Researcher: The site on this group II intron maturase-specific domain-containing protein mixes leucines and aromatic rings with charged side chains and open backbone groups. A binder has to cover the greasy parts without leaving the polar ones short of partners.

The target is: MELLSLTFLGFTLRYDRDRFGRGRRYLNVFPSAKAQARARERLRELTGPQRNFVPITVMVNDVNRWLGGWGNYFRHGYPSAVFTQLNWSVVQRLTRRLKRRSDRPYRIPAGESSVAHLQRLGLRLLRTTTG

The starting minibinder, of 84 residues, is: DDDFLDEFFDFASGSSFMSLFMRKLREYFDELMEERGSDEFTKSDFKKVFKKMFKYFKKNYKDYSKKDKKALKFIKKFYKDFNQ

Co-folded model of the target and the binder:
């Protein structure tokens, strides 16, 4: 049985067909499942309850440095679905951290989304639009 | 391997060399698949593409920065380990 995909340098290389429309084959390139799992693990380490003592602005900065580097490495081929999923996980984790204080819960201002609020705190998410 | 990727990540991230490498990789894959008429790709096809890749990058090796030379050496090591 010949394989449709390989993992190399943290990328999945997969010879795919265009989903609809033309049906042409192309080389799809995106972060591997292992790389995605490691990213989620790193995010958990940066934002977990063991770091509750870290000020939110410092934590956002730490996430920015890591996320920016991760995105710069993996921005080849067709990463936008993976980037969208990782962005959502980042927002989820940081929102949970904002609300996770036993004595002084943080409140997001009324009428503001979690994403908008985190971005005002300095969060820089991965770009997911094609250039 | 996960440990190998961590080392490579630090110096390859955002480099113009890595962008060129991934672009040529896609180009050589597309060329090979067009020659074959859209068959499924195999490990043998991967090896053929990488032979072309290393030949291309070897041509200008002397002119590469220290960082780019290091990146190429890591890629060759990973390819050798992958290829067994």
């Amino acid at each position: 049985m010949e394989l449709l995909s390989l993992t190399f340098l943290g990328f999945t290389l997969r010879y795919d067909r265009d989903r609809f429309g033309r049906g042409r084959r192309y080389l799809n390139v995106f972060p591997s499942a292992k790389a995605q799992a490691r990213a989620r693990e790193r995010l958990r380490e940066l934002t977990g309850p063991q770091r509750n003592f870290v000020p939110i602005t410092v934590m956002v900065n730490d996430v920015n440095r890591w996320l920016g580097g991760w995105g710069n490495y993996f921005r080849h081929g067709y990463p936008s679905a993976v980037f969208t999923q990782l962005n959502w996980s980042v927002v989820q984790r940081l929102t949970r951290r904002l609300k996770r204080r036993s004595d002084r819960p943080y409140r997001i201002p009324a009428g503001e989304s979690s994403v908008a609020h985190l971005q005002r705190l300095g969060l820089r998410l991965l770009r997911t639009t094609t250039g | 391997d996960d440990d190998f990727l961590d080392e490579f990540f630090d110096f390859a991230s955002g480099s113009s060399f890595m962008s060129l490498f991934m672009r040529k990789l896609r180009e050589y894959f597309d060329e090979l698949m067009e020659e074959r008429g859209s068959d499924e790709f195999t490990k043998s096809d991967f090896k053929k593409v990488f032979k072309k890749m290393f030949k291309y990058f070897k041509k200008n090796y002397k002119d590469y920065s220290k960082k780019d030379k290091k990146a190429l050496k890591f890629i060759k090591k990973f390819y050798k380990d992958f290829n067994q």

Modeller: Every structure and outcome here is a prediction, not a lab result. Each mutant is compared with the working design, the best so far. Residues are the binder's unless I call them the target's.

Researcher: Does L5->Y/F21->D/E40->Q give better affinity than the starting design has?

Modeller: No, far poorer predicted affinity. Originally L5 rests against target L9 and G10, F21 grazes target F8, and E40 has no steady partner. The mutant cannot be placed with confidence, so contacts cannot show which swap is responsible.

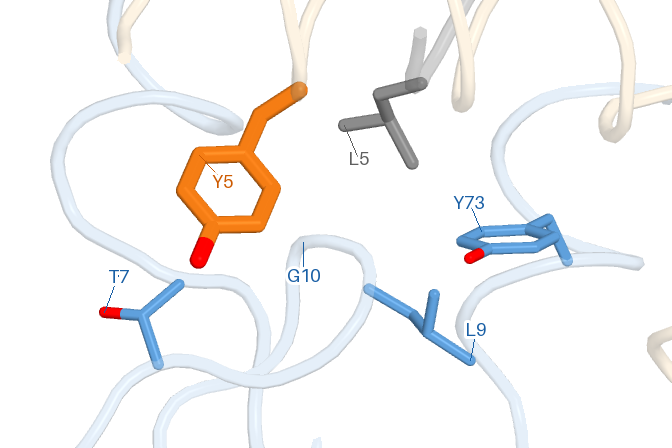
L5->Y near target L9, G10 and Y73, with the old side chain gray, the new one orange and target residues blue. Dashes in these pictures mark polar contacts in a single prediction; the text goes by what most predictions agree on, which may be fewer bonds.

Researcher: Would you expect F82->H to loosen the binder's hold?

Modeller: No, the predicted hold is about the same. F82, in helix 4, leans on target L6, while histidine makes no lasting contact, so that touch seems dispensable. The starting design stays.

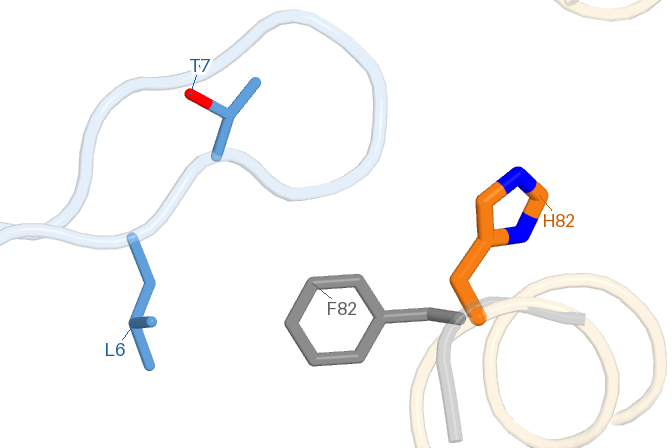
F82->H beside target L6 and T7.

Researcher: How would F9->P/F78->L change the interaction?

Modeller: It is predicted to weaken it. Position 9, in helix 1, loses target G69, W70 and Y73. Position 78, in helix 4, keeps target F8 but loses target L9. Proline may distort helix 1, whose other contacts rearrange, though neither swap is isolated.

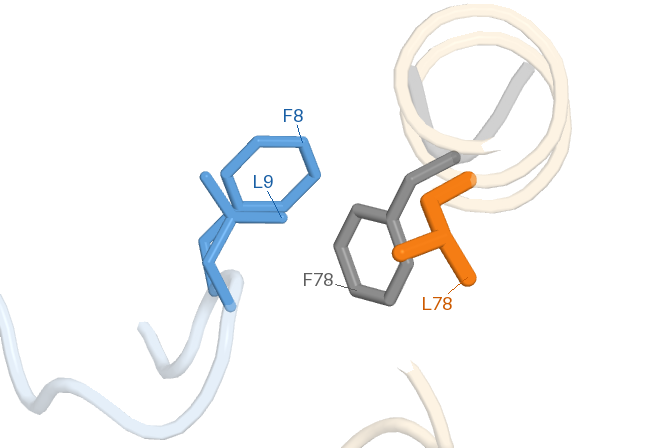
F78->L beside target F8 and L9.

Researcher: Does F9->Q improve affinity?

Modeller: Yes, predicted affinity is better, and this becomes the working design. Where phenylalanine lies against target G69, W70 and Y73, glutamine meets target Y73 and F74. A slimmer, flexible chain may fit those rings better and, unlike proline, it suits a helix.

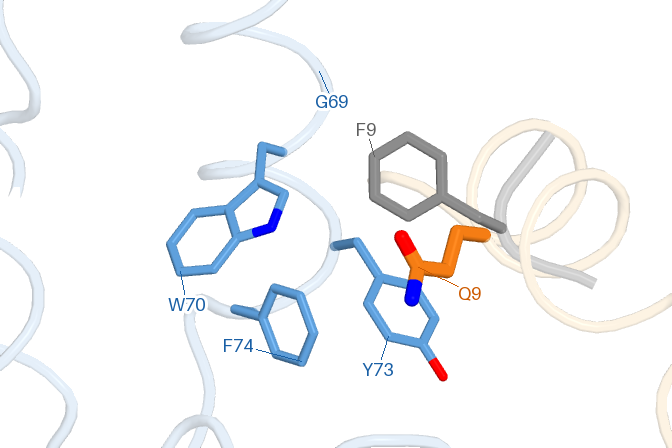
F9->Q among target G69, W70, Y73 and F74.

Researcher: Would D2->E loosen the hold?

Modeller: No, the modelled hold is essentially unchanged, and D2 stays. Either acid in this loop forms a salt bridge with target K34, so extra length apparently adds nothing.

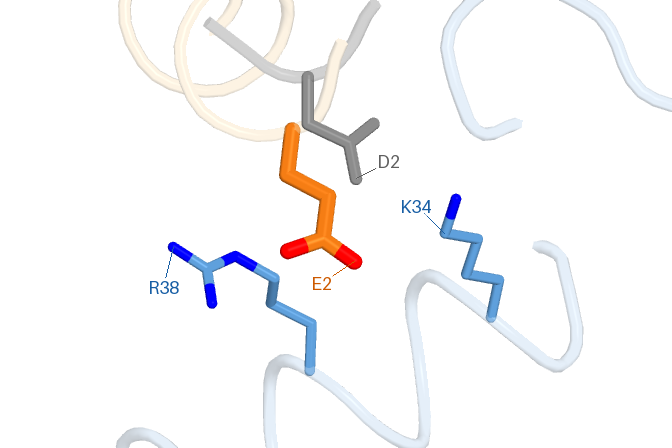
D2->E near target K34 and R38.

Researcher: What would D39->E do to the interaction?

Modeller: Likely nothing, by the prediction. D39, in a loop, lies against target R25 and pairs with its charge. Glutamate has a backbone hydrogen bond to that residue instead, perhaps an even trade. D39 stays.

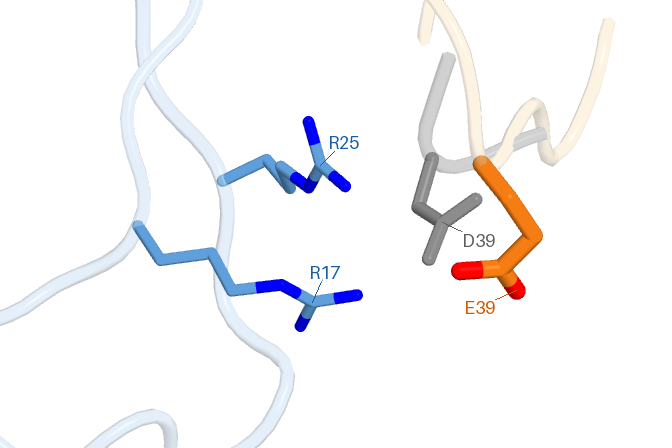
D39->E near target R17 and R25.

Researcher: Does S13->M/R26->H/Y79->V give better affinity than the working design has?

Modeller: No, computed affinity is far poorer. Loop residue S13 hydrogen-bonds to the backbone of target G69 and touches target Y73; methionine, lacking a hydroxyl, only rests on that glycine. H26 keeps target V29 and adds target L27, and V79 still reaches target F8. The lost bond or the smaller side chain at 79 could be to blame.

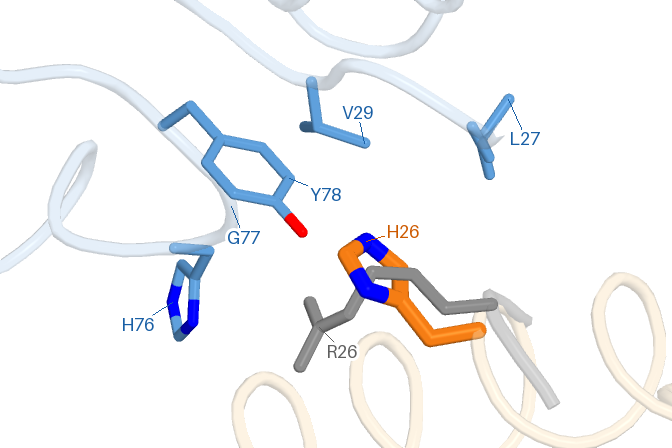
R26->H near target L27, V29, H76 and G77.

Researcher: Would you expect F8->K/F46->W/F82->V to loosen the hold?

Modeller: Yes, it loosens in the model, and the binder shifts. The binder's F8, in helix 1, covers target L9 and Y73, which lysine abandons. V82 loses a faint contact. W46, in helix 3, leaves target F8 but adds target L3, L13 and L27. Putting a charge opposite a greasy patch plausibly outweighs those gains.

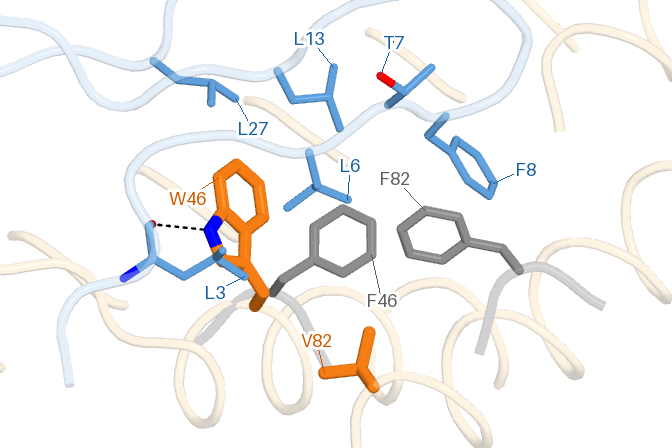
F46->W and F82->V with target L3, L6, F8, L13 and L27.

Researcher: How would M18->F/D30->Q change the interaction?

Modeller: It is predicted to strengthen it, and both helix 2 swaps join the working design. M18 touches target Y73, whereas phenylalanine nestles among target L9, F11, Y73 and H76. D30 hardly reaches target L27, but glutamine hydrogen-bonds to its backbone. Filling an aromatic hollow and satisfying a backbone group may both help.

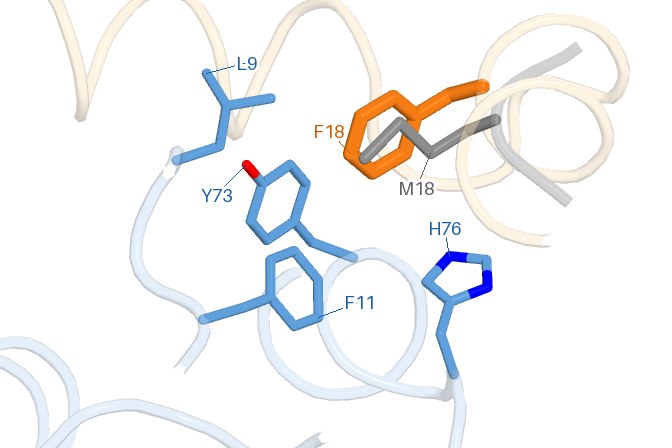
M18->F among target L9, F11, Y73 and H76.

Researcher: Does S38->A/F41->P raise affinity?

Modeller: No, predicted affinity is about equal, so neither loop swap is kept. Position 38 loses its backbone hydrogen bond to target R25. Proline gives up target S5, L6, L13 and R14 but retains target Y15 and the backbone pairing with target L3. New contacts from E40 and F46 may compensate.

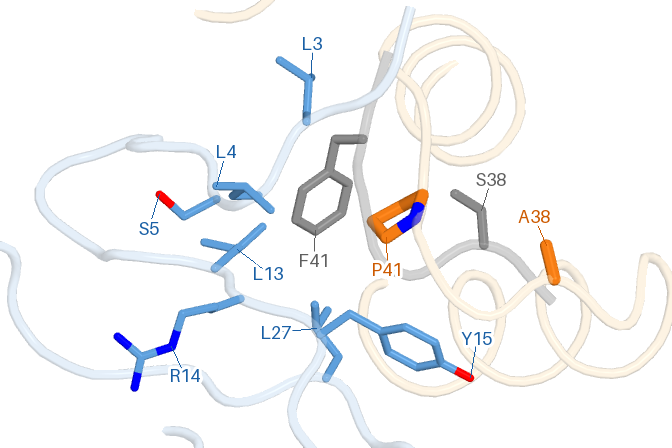
F41->P and S38->A near target L3, S5, L13, R14 and Y15.

Researcher: Would F18->I/E40->M/T42->I loosen the hold?

Modeller: Yes, it is expected to loosen. Isoleucine at 18 merely brushes target H76, leaving target L9, F11 and Y73. M40 removes a like-charge encounter with target E2, and position 42 touches that glutamate either way. Vacating the aromatic hollow is the likeliest cost.

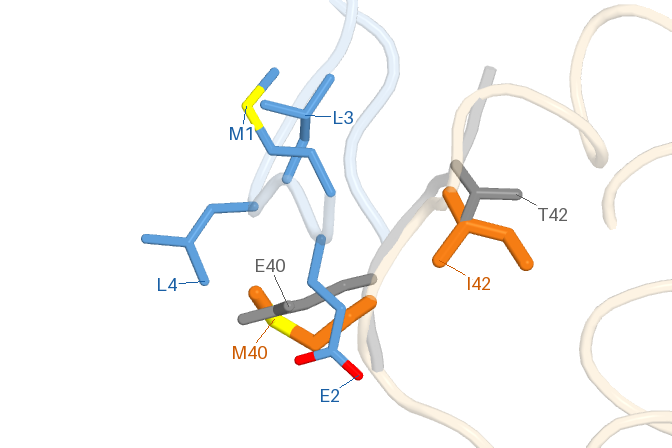
E40->M and T42->I beside target M1, E2, L3 and L4.

Researcher: How would L5->Y/Y79->L/F82->Y affect the interaction?

Modeller: It would weaken it, the model says. Position 5 loses target L9 and position 79 loses target F8. Y82 also leaves target F8, for target L6 and a hydrogen bond to the backbone of target T7. That bond may not repay the lost nonpolar packing, even with F21 and L25 now reaching target F8.

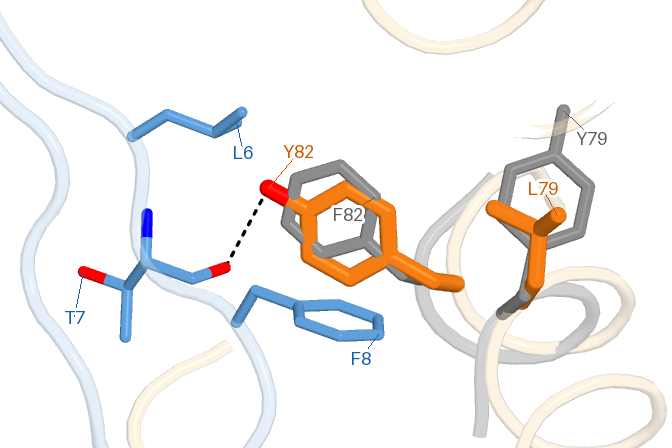
F82->Y and Y79->L beside target L6, T7 and F8.

Researcher: Does S19->K/F46->L/F78->L give better affinity?

Modeller: Yes, modelled affinity is better, and all three enter the working design. S19, in helix 2, scarcely meets target H76, while the longer lysine lies against it. L46 keeps target L6 but drops target F8, and L78 keeps target F8 and L9. F41 gains target L3 and L4, so the smaller leucines may let the binder settle, though the credit cannot be divided.

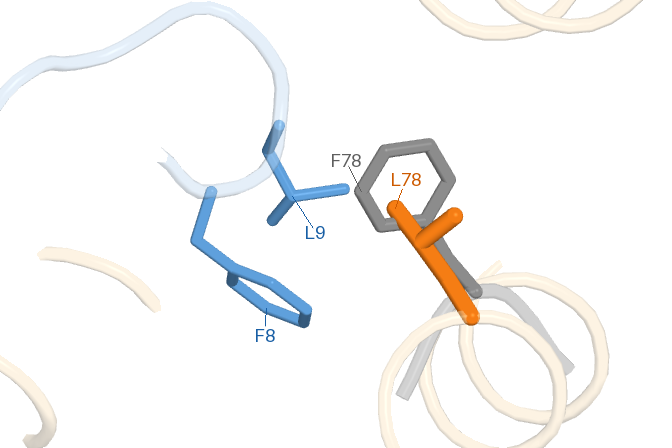
F78->L next to target F8 and L9.

Researcher: Would you expect F50->M/F82->L to loosen the hold?

Modeller: No, the computed hold is about unchanged, and the working design stands. Methionine at 50, in helix 3, still meets target F8, and position 82 moves from target L6 to target F8. Neither position seems to need a ring.

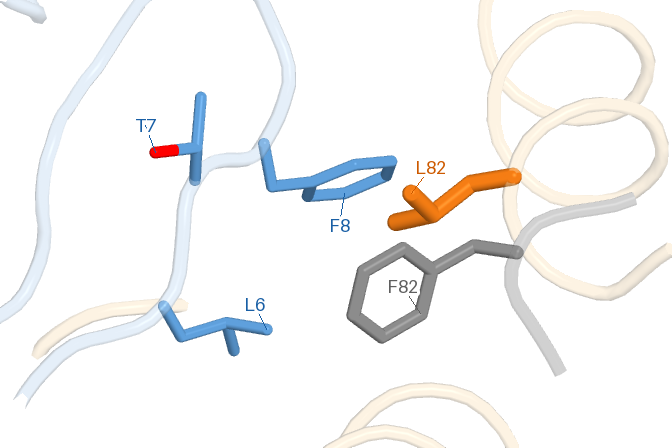
F82->L beside target L6, T7 and F8.

Researcher: How would S38->A/Y79->F change the interaction?

Modeller: It is expected to weaken it. Position 38 again loses its bond to target R25, while F79 stays on target F8. The alanine was tolerated earlier in different company, so the tyrosine hydroxyl or the context may matter. The contacts don't settle it.

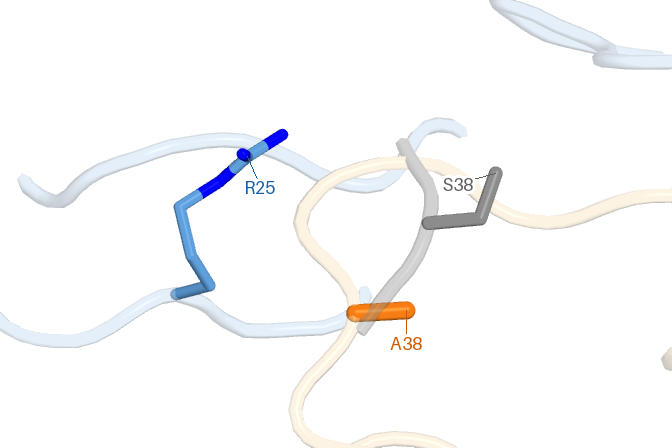
S38->A beside target R25.

Researcher: Does S13->T/F18->M/F50->V improve affinity?

Modeller: No, predicted affinity is poorer. Threonine touches target N72 and Y73 but lacks serine's bond to target G69. M18 keeps target Y73 while losing target L9 and F11, and V50 still contacts target F8. The losses at 13 and 18 echo earlier mutants and probably contribute.

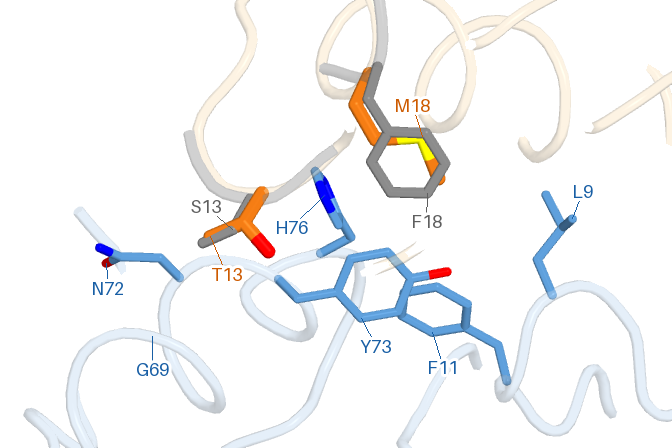
F18->M and S13->T with target L9, F11, G69, N72 and Y73.

Researcher: Would D6->E/R26->I/D45->G loosen the hold?

Modeller: No, the predicted hold is much the same, so these are not kept. E6 preserves the salt bridge from helix 1 to target R38. I26 keeps target L27 and V29 though not target G77, suggesting that arginine serves mainly through its hydrocarbon stem. Position 45 has no steady contact either way.

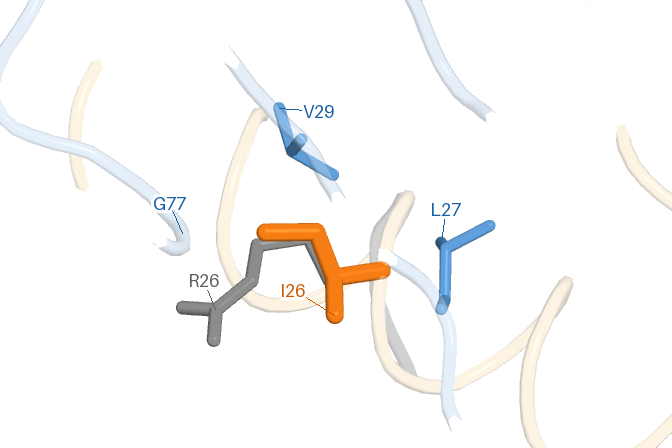
R26->I near target L27, V29 and G77.

Researcher: Which design comes out best?

Modeller: The one carrying F9->Q/M18->F/S19->K/D30->Q/F46->L/F78->L. It is predicted to bind far better than the start, with a confidently modelled interface.

Its sequence is: DDDFLDEFQDFASGSSFFKLFMRKLREYFQELMEERGSDEFTKSDLKKVFKKMFKYFKKNYKDYSKKDKKALKFIKKLYKDFNQ

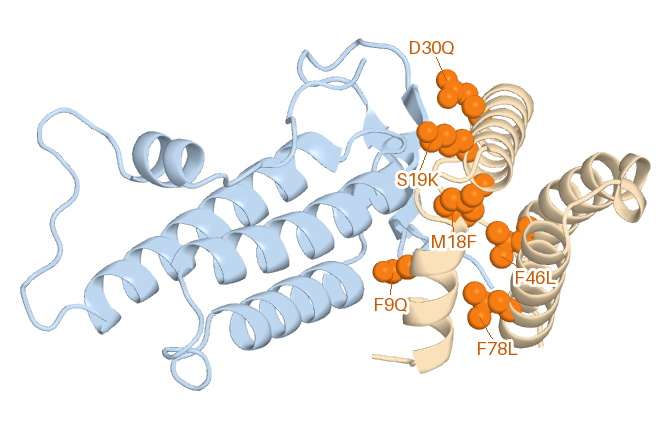
The whole final complex, with the target pale blue, the binder pale orange and side chains that differ from the start as orange spheres.

Researcher: So what does this target want from a binder?

Modeller: The predictions favor broad nonpolar cover. Rings at binder positions 8 and 18 meet target L9 and Y73, with F18 also reaching target F11. Nearby, glutamine is preferred to phenylalanine at 9, and a long lysine at 19 lies on target H76. Positions 46, 50, 75, 78 and 79 cover target L6, F8 and L9, with leucine sufficient at 46 and 78. F29, M33 and F41 lie along the target's strands.

Polar anchors complete the interface: serine at 13 for the backbone of target G69, and an acid at 6 for target R38. Positions 2, 39 and 82 allow some latitude.

The predictions argue against proline at 9, lysine at 8, tyrosine at 5, and replacing S13, F18 or Y79. Those warnings all come from combined swaps, so each remains an inference.